Q: The target is sporulation protein YabP from unclassified Candidatus Arthromitus, with the sequence MEHKKDNSTELTKKSNILLENRRNISISGVFEVLSFDDEKVTLNTVLKKLEIIGNNLKISKLDLKNGEISITGNINECRYLDDKKVKSEKSKFSLVKKLLGKNK

The starting nanobody, numbered sequentially along its chain, is QVQLQESGGGLVQPGGSLRLSCAASGSIFGIYIMGWYRQVPGKERELVATILSNGYTSFADSARGRFTISRGNAKNTVYLQMNNLKPEDTAVYYCWSLRDGSTGSETWGQGTQVTVSS

A model of the two together, with the target as the first chain:
């Protein structure tokens, strides 16, 4: 993994998170910003969608050519969303069946 | 340098509507996010709405369902349509932009006053 050029393991899909003092979060491997408001920033990353939740959030650096973003504010949560969105569509179908009283 | 010019503020009665406009000029290449903040005297600026270069929009809870944000034909202009205005929406509204590719490349407009009062 730790190679001089970082090419031999094909871990080019790295996404790291550095959280400093709960006030600064830097994220690599970012493809795009999906949404931004002062309580939530949602990102597409090489490791799927990532939510940053907090207060007074502000994007202090955006460099998508290098896949980097820095966010300042009061950081409360940092979570990946990959399974819930896919399962949410299937869960909606299952939930409809439960409401009709046929699946449990 | 990016320059942002707001317009469309004013006085309106509760329940009314206003449309704010923001035109960007200068070195506008690489603008990735545009949006609106507002500030009530004695409080910090709060984010109201954003529109990203990919077309995604986001809203603060206080704005959701009443405000919309859109781009104009020139794509250097964004609009904030504010409907069903309430006295708590009274504030100075600032246009804001963020460029991709450099640290701290945000730009603020001068602000436009919105006053909701009977």
């Amino acid at each position: 993994m730790e190679h001089k050029k970082d090419n031999s393991t094909e871990l080019t899909k790295k996404s790291n998170i550095l959280l400093e003092n709960r006030r600064n979060i830097s994220i690599s491997g970012v493809f795009e910003v999906l949404s931004f408001d002062d309580e939530k920033v949602t990102l597409n990353t090489v490791l799927k969608k990532l939510e940053i939740i907090g207060n007074n959030l502000k994007i202090s650096k955006l460099d998508l050519k290098n896949g980097e973003i820095s966010i300042t504010g009061n950081i409360n949560e940092c979570r990946y969303l990959d399974d819930k969105k896919v399962k949410s569509e299937k869960s909606k179908f299952s939930l409809v069946k439960k409401l009709l009283g046929k699946n449990k | 340098q990016v320059q942002l010019q707001e317009s469309g503020g004013g006085l309106v009665q509760p329940g009314g509507s206003l449309r704010l406009s923001c035109a960007a000029s200068g070195s506008i290449f690489g603008i990735y996010i545009m949006g609106w903040y507002r500030q009530v005297p004695g409080k910090e600026r709060e984010l109201v709405a954003t529109i990203l270069s990919n077309g995604y929009t986001s809203f603060a809870d206080s704005a959701r369902g009443r405000f919309t944000i859109s781009r104009g034909n020139a794509k250097n202009t964004v609009y904030l349509q504010m409907n069903n205005l309430k006295p708590e929406d009274t504030a100075v509204y600032y246009c804001w932009s963020l460029r991709d590719g450099s640290t701290g490349s945000e730009t603020w407009g001068q602000g436009t006053q919105v006053t909701v009062s009977s």

A: Every structure here is a prediction, and every outcome comes from a computed assessment of the interface, not from measurement.

Q: What does the edit p.Asp100Asn do in the nanobody's CDR3?

A: It is strongly disfavored by the calculation. Asn100 keeps the aspartate's packing and backbone hydrogen bond with target Leu64, and removes a like-charge pairing with target Asp63. However, the pose shifts and binder Asn54 loses its hydrogen bond to target Glu32. The local chemistry does not explain so large a drop, and Asp100 stays.

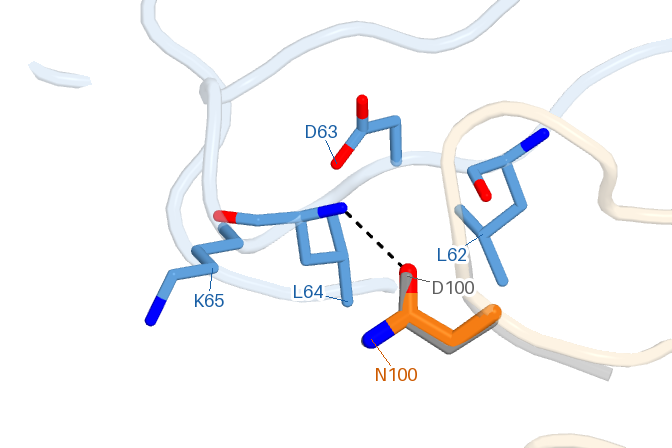
The p.Asp100Asn edit beside target Leu62, Asp63, Leu64 and Lys65, with the old side chain gray, the new one orange and target residues blue. Only one of the repeated predictions is pictured each time, with dashes for its possible hydrogen bonds; some don't hold up in repeat predictions, and the text doesn't count them.

Q: What about p.Leu98Gly/p.Gly104Leu, both in CDR3?

A: This mutant ranks far worse. Leu98 rests against target Ile59 and Leu62, while Gly104 only grazes target Ser60. With both changed, no reliable complex is predicted. Lost hydrophobic packing or added bulk could be responsible, and the parent sequence is unchanged.

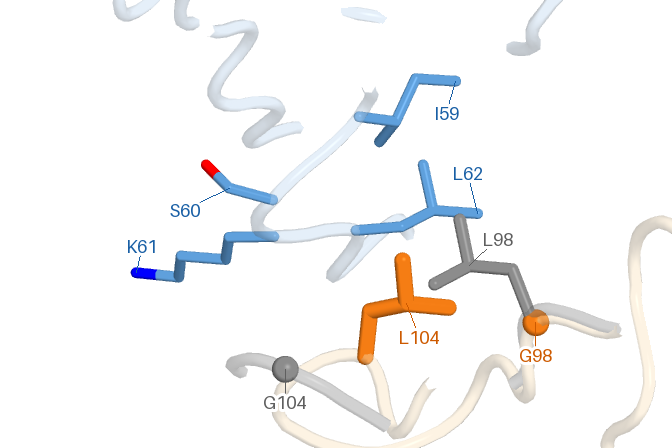
The p.Leu98Gly/p.Gly104Leu mutant laid onto the parent's pose, with target Ile59, Ser60, Lys61 and Leu62.

Q: How does p.Gly101Ser fare in the same loop?

A: It ranks better and becomes the parent sequence. Serine retains the glycine's backbone-to-backbone hydrogen bond with target Leu62. Nearby, binder Ser102 gains a backbone hydrogen bond to target Lys61, and binder Ser105 packs on Lys61 and bonds to the Leu62 backbone. Serine, being less flexible, may settle the loop against this strand. The gain comes despite binder Asn54 and Tyr56 losing their contacts with target Glu32 and Leu34, respectively.

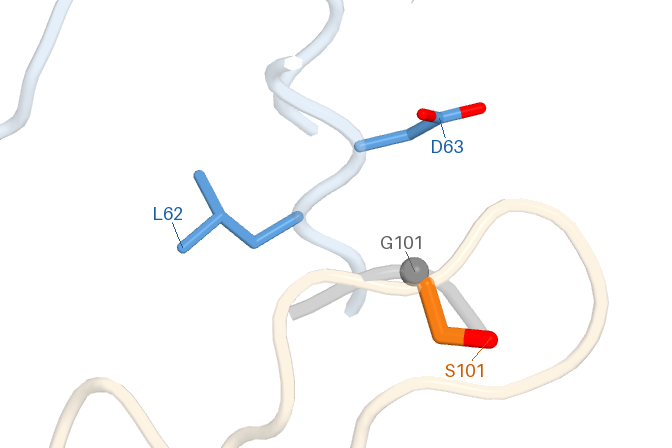
The p.Gly101Ser edit with target Leu62 and Asp63.

Q: And p.Tyr32Leu/p.Ser102Tyr, in CDR1 and CDR3?

A: The pair is expected to reduce affinity sharply, so it is dropped. Leu32 keeps the tyrosine's packing on target Leu62 and Leu64, but neither its packing nor its hydrogen bond with target Val33. Tyr102 gives up the serine's bond to target Lys61 and merely brushes target Asp63, while binder Ser105 also leaves Lys61. Neither edit can be blamed individually.

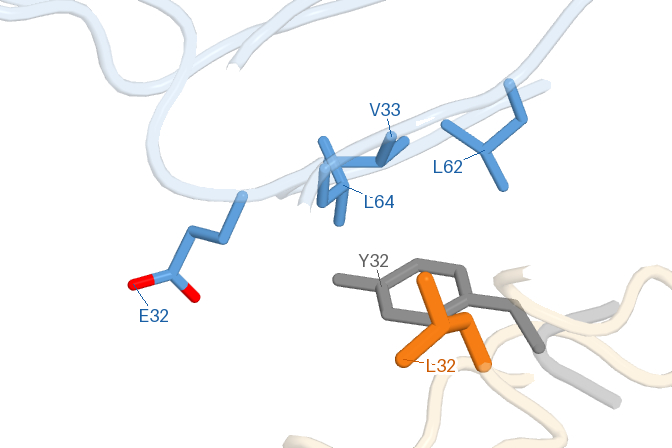
The p.Tyr32Leu edit with target Glu32, Val33, Leu62 and Leu64.

Q: What happens with p.Tyr56Ser/p.Arg99Glu, in CDR2 and CDR3?

A: The calculation favors it, and both edits enter the parent sequence. Where Tyr56 lies against target Ser35, Ser56 donates or accepts a hydrogen bond at the backbone of target Leu34, suggesting that a short polar side chain suits this strand. Binder position 99 hardly reaches target Leu62 with either charge, and binder Ser105 loses its contacts with target Lys61 and Leu62. The new bond is a plausible benefit, though the charge reversal may also contribute.

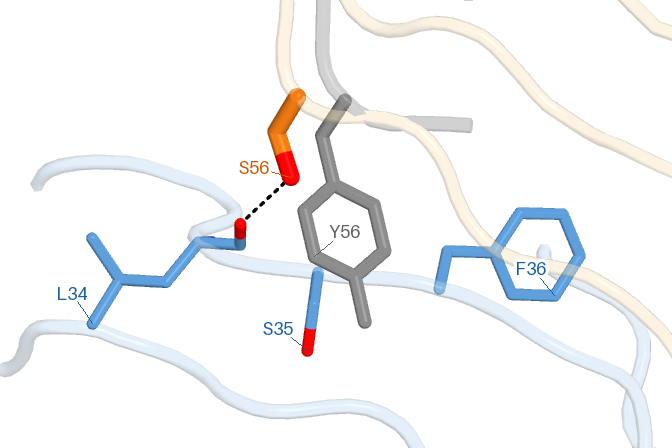
The p.Tyr56Ser edit with target Leu34, Ser35 and Phe36.

Q: Does p.Glu106Asp in CDR3 make a difference?

A: It ranks about level with the parent sequence. Both acids form a salt bridge with target Lys58, so the shorter reach appears to be tolerated. Glu106 is retained.

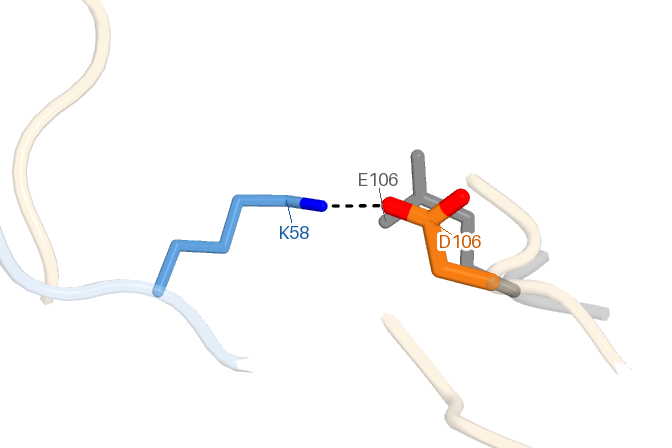
The p.Glu106Asp edit with target Lys58.

Q: How does p.Leu52Met/p.Trp96Val, in CDR2 and CDR3, compare?

A: It is far inferior by the score and is set aside. Met52 keeps the leucine's packing on target Val33 and Ser35, exchanging Leu34 for Phe36. Val96 makes no lasting contact where tryptophan presses on target Phe36, and binder Ser56 loses its bond to target Leu34. Removing the large aromatic partner of Phe36 is a likely cost, though it is not isolated here.

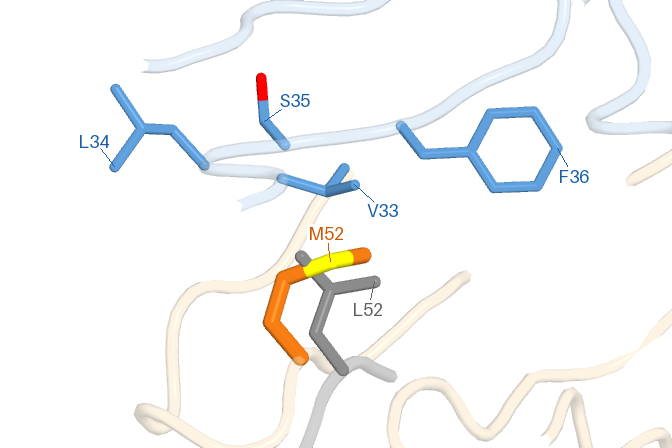
The p.Leu52Met edit with target Val33, Leu34, Ser35 and Phe36.

Q: What of p.Leu98Asn on its own?

A: It ranks much worse, and Leu98 stays. Asparagine makes a hydrogen bond to the backbone of target Ile59 but gives up the packing on target Ile59 and Leu62. These nonpolar side chains apparently need a hydrophobic partner, and a polar bond is a poor substitute.

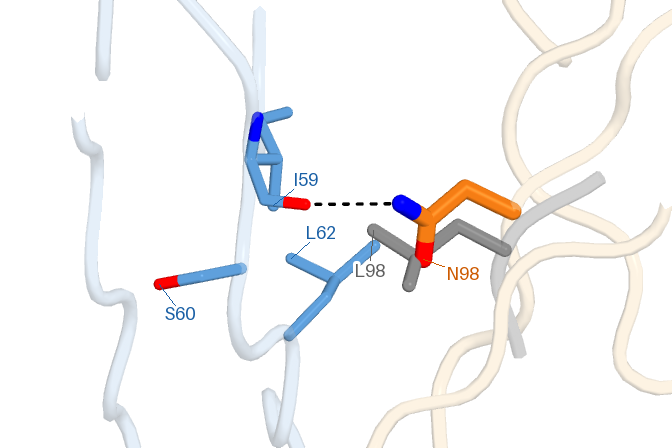
The p.Leu98Asn edit with target Ile59, Ser60 and Leu62.

Q: And p.Thr50Leu in CDR2?

A: This edit is disfavored and is not kept. Both residues pack on target Phe36, but only threonine has a hydroxyl to bond with its backbone. Binder Tyr32 also loses its bond to target Val33, and binder Leu52 comes away from target Leu34 and Ser35. Binder Tyr37 and Trp108 gain packing on target Lys58, without making up the difference. Thr50 probably helps hold the binder in register along the strand.

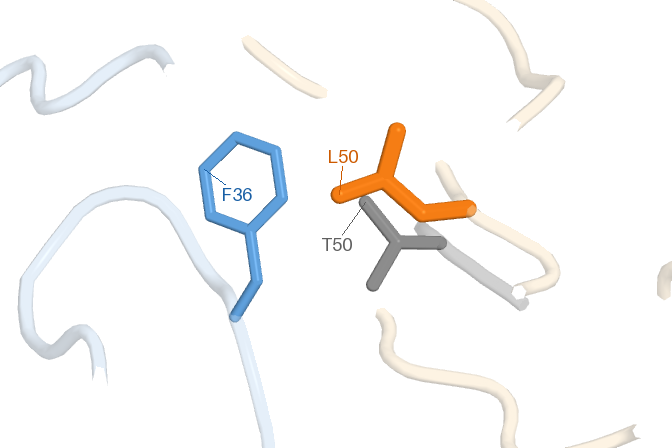
The p.Thr50Leu edit with target Phe36.

Q: What is predicted for p.Leu52Tyr/p.Ser102Trp?

A: A large reduction in affinity is expected, so the parent sequence stands. In the parent, Leu52 fits against target Val33, Leu34 and Ser35, and Ser102 has a backbone hydrogen bond with target Lys61. The mutant yields no trustworthy pose. Either aromatic ring might crowd the interface, but there are no contacts to confirm that.

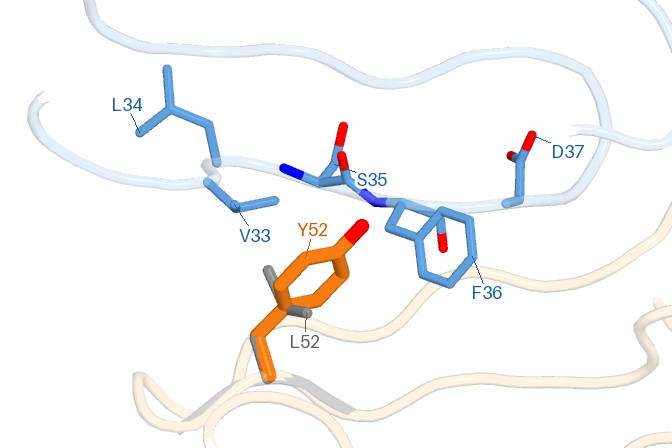
The p.Leu52Tyr edit laid onto the parent's pose, with the target stretch from Val33 to Asp37.

Q: How about p.Tyr32Arg/p.Ser58Gly, in CDR1 and CDR2?

A: This mutant is superior by the score and becomes the parent sequence. Arg32 packs only on target Leu62, giving up the tyrosine's contacts with target Val33 and Leu64. Gly58 just skims target Phe36 and Asp37, whereas serine packs on Asp37. These thinner contacts do not explain the gain. Arginine may suit the acidic residues nearby, or glycine may make room, but both are conjectures. Tyrosine's bond to Val33 is evidently dispensable.

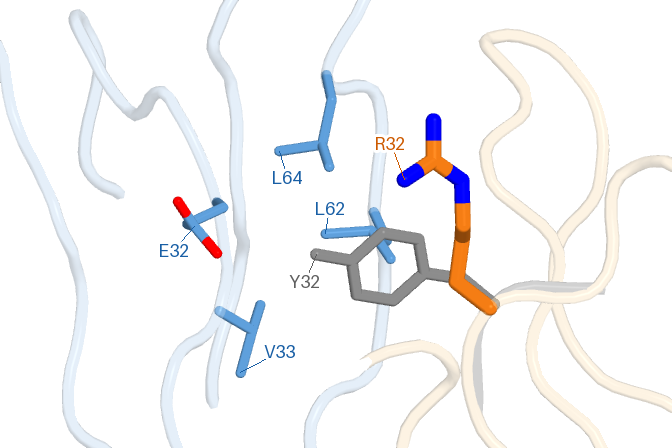
The p.Tyr32Arg edit with target Glu32, Val33, Leu62 and Leu64.

Q: What does p.Trp96Gln/p.Ser102Tyr do?

A: It ranks worse and is discarded. Gln96 lacks the tryptophan's steady contact with target Phe36, while serine and tyrosine at 102 both sit at the fringe of target Lys61, Asp63 and Asn66. Binder Leu47 gains packing on target Phe36 and binder Asp100 bonds to the target Lys65 backbone. Against that, binder Leu98 leaves target Leu62 and binder Glu106 loses its salt bridge with target Lys58. Trp96 may support these neighboring contacts, although the paired edit leaves doubt.

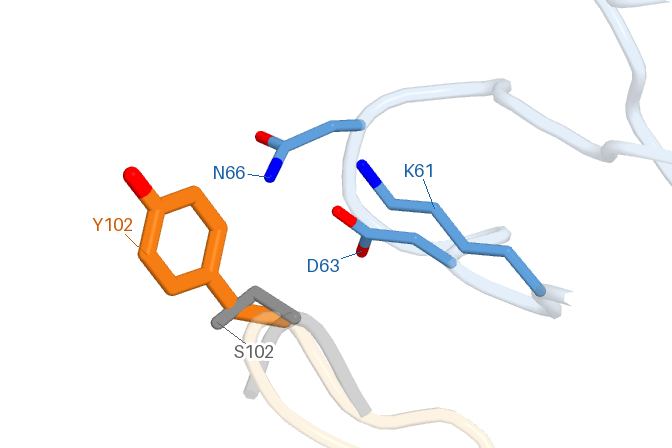
The p.Ser102Tyr edit with target Lys61, Asp63 and Asn66.

Q: And p.Asn54Phe/p.Leu98Gln, in CDR2 and CDR3?

A: The calculation heavily disfavors it, and neither edit is kept. In the current parent sequence, Asn54 bonds to the backbone of target Leu34; Phe54 cannot, and only grazes target Glu32. Gln98 still packs on target Ile59 and Leu62, but places a polar amide against them. Either mismatch could contribute.

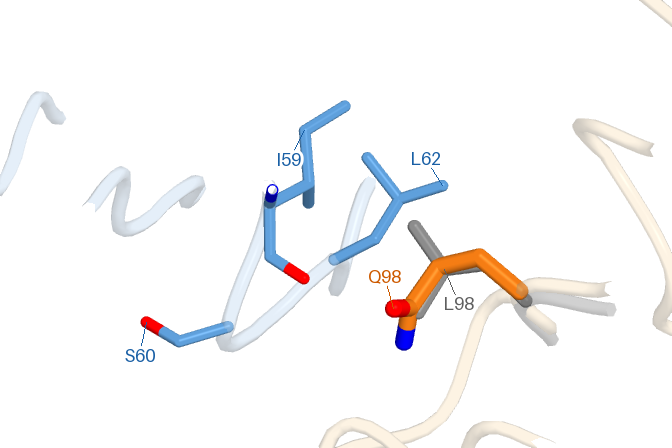
The p.Leu98Gln edit with target Ile59, Ser60 and Leu62.

Q: What about p.Asn54Gly/p.Ser56Tyr, both in CDR2?

A: It is inferior by the score, leaving the parent sequence as it is. Asn54 and Ser56 each bond to the backbone of target Leu34. Gly54 has no persistent contact, and Tyr56 scarcely meets Leu34. Losing this polar grip on the strand is the likely cause, though each edit's share is unknown.

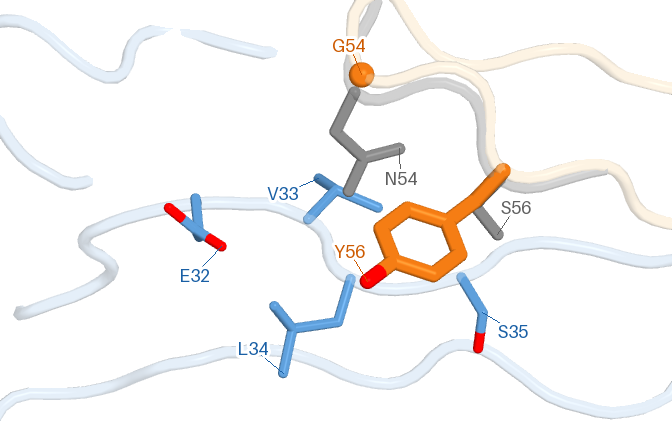
The p.Asn54Gly/p.Ser56Tyr edits with target Glu32, Val33, Leu34 and Ser35.

Q: How does p.Ile33Asp/p.Ser101Tyr, in CDR1 and CDR3, rank?

A: Far worse, so it goes no further. Ile33 normally packs on target Phe36, and Ser101 pairs backbones with target Leu62, but the mutant has no dependable pose. A charge beside the phenyl ring, or a bulky ring at the backbone pairing, could each be disruptive.

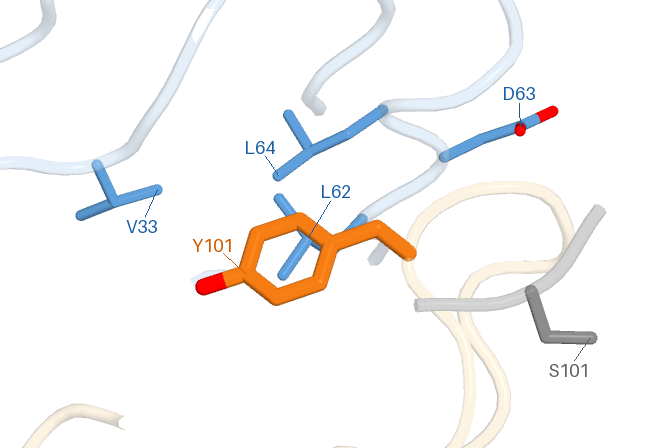
The p.Ser101Tyr edit laid onto the parent's pose, with target Val33, Leu62, Asp63 and Leu64.

Q: What happens with p.Thr50Phe/p.Ser101Arg?

A: It is expected to reduce affinity greatly and is not adopted. No convincing complex emerges. The edits replace small residues that bond to the target's backbone, Thr50 at Phe36 and Ser101 at Leu62. Such close approaches may leave little room for large side chains, and phenylalanine also lacks threonine's hydroxyl.

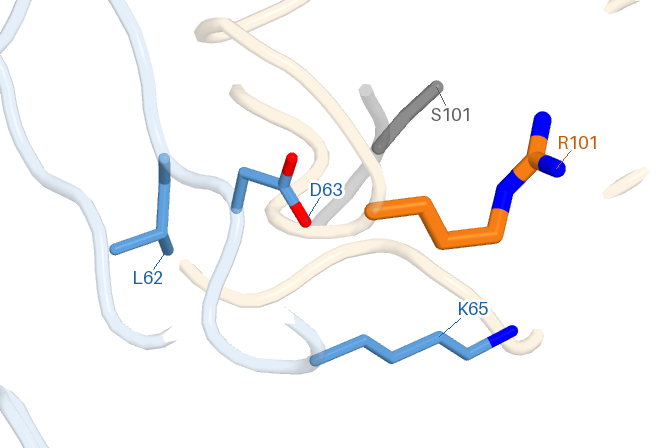
The p.Ser101Arg edit laid onto the parent's pose, with target Leu62, Asp63 and Lys65.

Q: And p.Ser56Leu/p.Glu99Phe?

A: This pair ranks much worse, so Ser56 and Glu99 remain. Leu56 loses the serine's bond to the target Leu34 backbone and makes only slight contact there. Phe99, like glutamate, hardly reaches target Leu62, while binder Leu47 gains packing on target Phe36. The result fits a preference for serine at 56, but removing the charge at 99 may matter too.

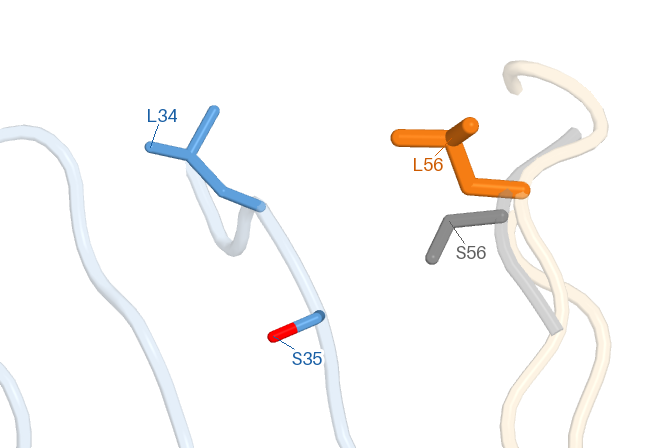
The p.Ser56Leu edit with target Leu34 and Ser35.

Q: What does p.Gly58Asn do in CDR2?

A: It is disfavored by the calculation, and Gly58 stays. Asparagine packs on target Phe36 and Asp37, which glycine only skims, so extra contact brings no benefit here. Together with the earlier replacement of serine, this suggests that the position is best left without a side chain.

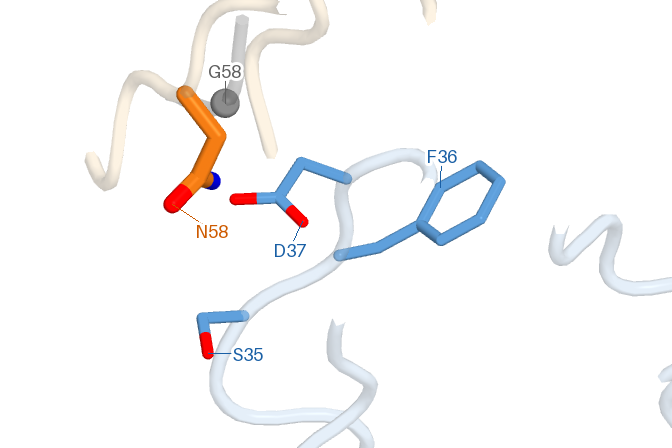
The p.Gly58Asn edit with target Ser35, Phe36 and Asp37.

Q: How does p.Leu52Met/p.Phe59Lys, both in CDR2, fare?

A: It is markedly inferior by the score and is dropped. Met52 adds target Phe36 to the leucine's contacts with target Val33 and Ser35, and binder Leu47 also gains packing on Phe36. Phe59 is marginal to target Asp37 and Asp38, and Lys59 only brushes Asp37, forming no salt bridge. Meanwhile, framework Arg64 of the binder loses its salt bridge with Asp37. That loss may matter, but Met52 appears in both this and the earlier poorly ranked pair, so it remains suspect too.

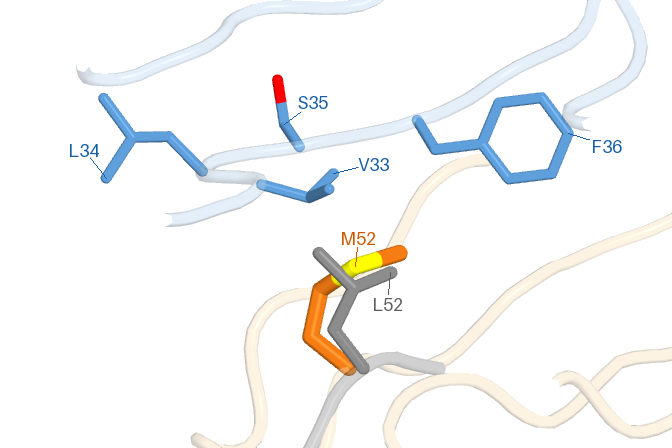
The p.Leu52Met edit with target Val33, Leu34, Ser35 and Phe36.

Q: Which design is best overall?

A: The one carrying p.Tyr32Arg/p.Tyr56Ser/p.Ser58Gly/p.Arg99Glu/p.Gly101Ser ranks far better than the start and has a confidently predicted interface. Its sequence is QVQLQESGGGLVQPGGSLRLSCAASGSIFGIRIMGWYRQVPGKERELVATILSNGSTGFADSARGRFTISRGNAKNTVYLQMNNLKPEDTAVYYCWSLEDSSTGSETWGQGTQVTVSS

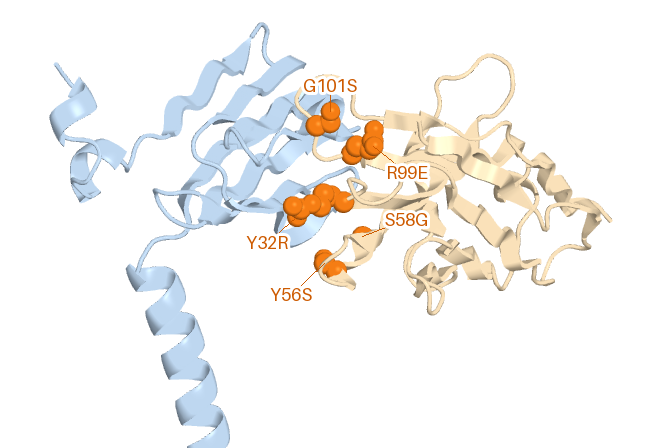
The whole final complex, with the target pale blue, the binder pale orange and side chains that differ from the start as orange spheres.

Q: What does this target want from a binder?

A: The predictions favor hydrophobic cover for two strand segments, held in place by hydrogen bonds to their backbones. On one, binder Ile33, Thr50 and Trp96 surround target Phe36, and binder Leu52 lies on target Val33 and Ser35. Short polar side chains suit the backbone there: Thr50 at target Phe36, and Asn54 and Ser56 at target Leu34. Glycine is preferred at binder position 58.

On the other, target Ile59 and Leu62 favor nonpolar Leu98. Binder Arg32 also rests on Leu62, and small Ser101 pairs with its backbone. Asp100, against target Leu64, is preferred to asparagine despite the nearby target Asp63. Salt bridges complete the interface, from binder Arg64 to target Asp37 and from binder position 106, where either acid serves, to target Lys58.

Single edits argue against a polar replacement for Leu98, losing the Thr50 hydroxyl, neutralizing Asp100 or filling position 58. With less certainty, because the edits come in pairs, the predictions also disfavor shrinking Trp96, charging position 33, replacing Leu52, or adding bulk at binder positions 54, 56, 101 and 102.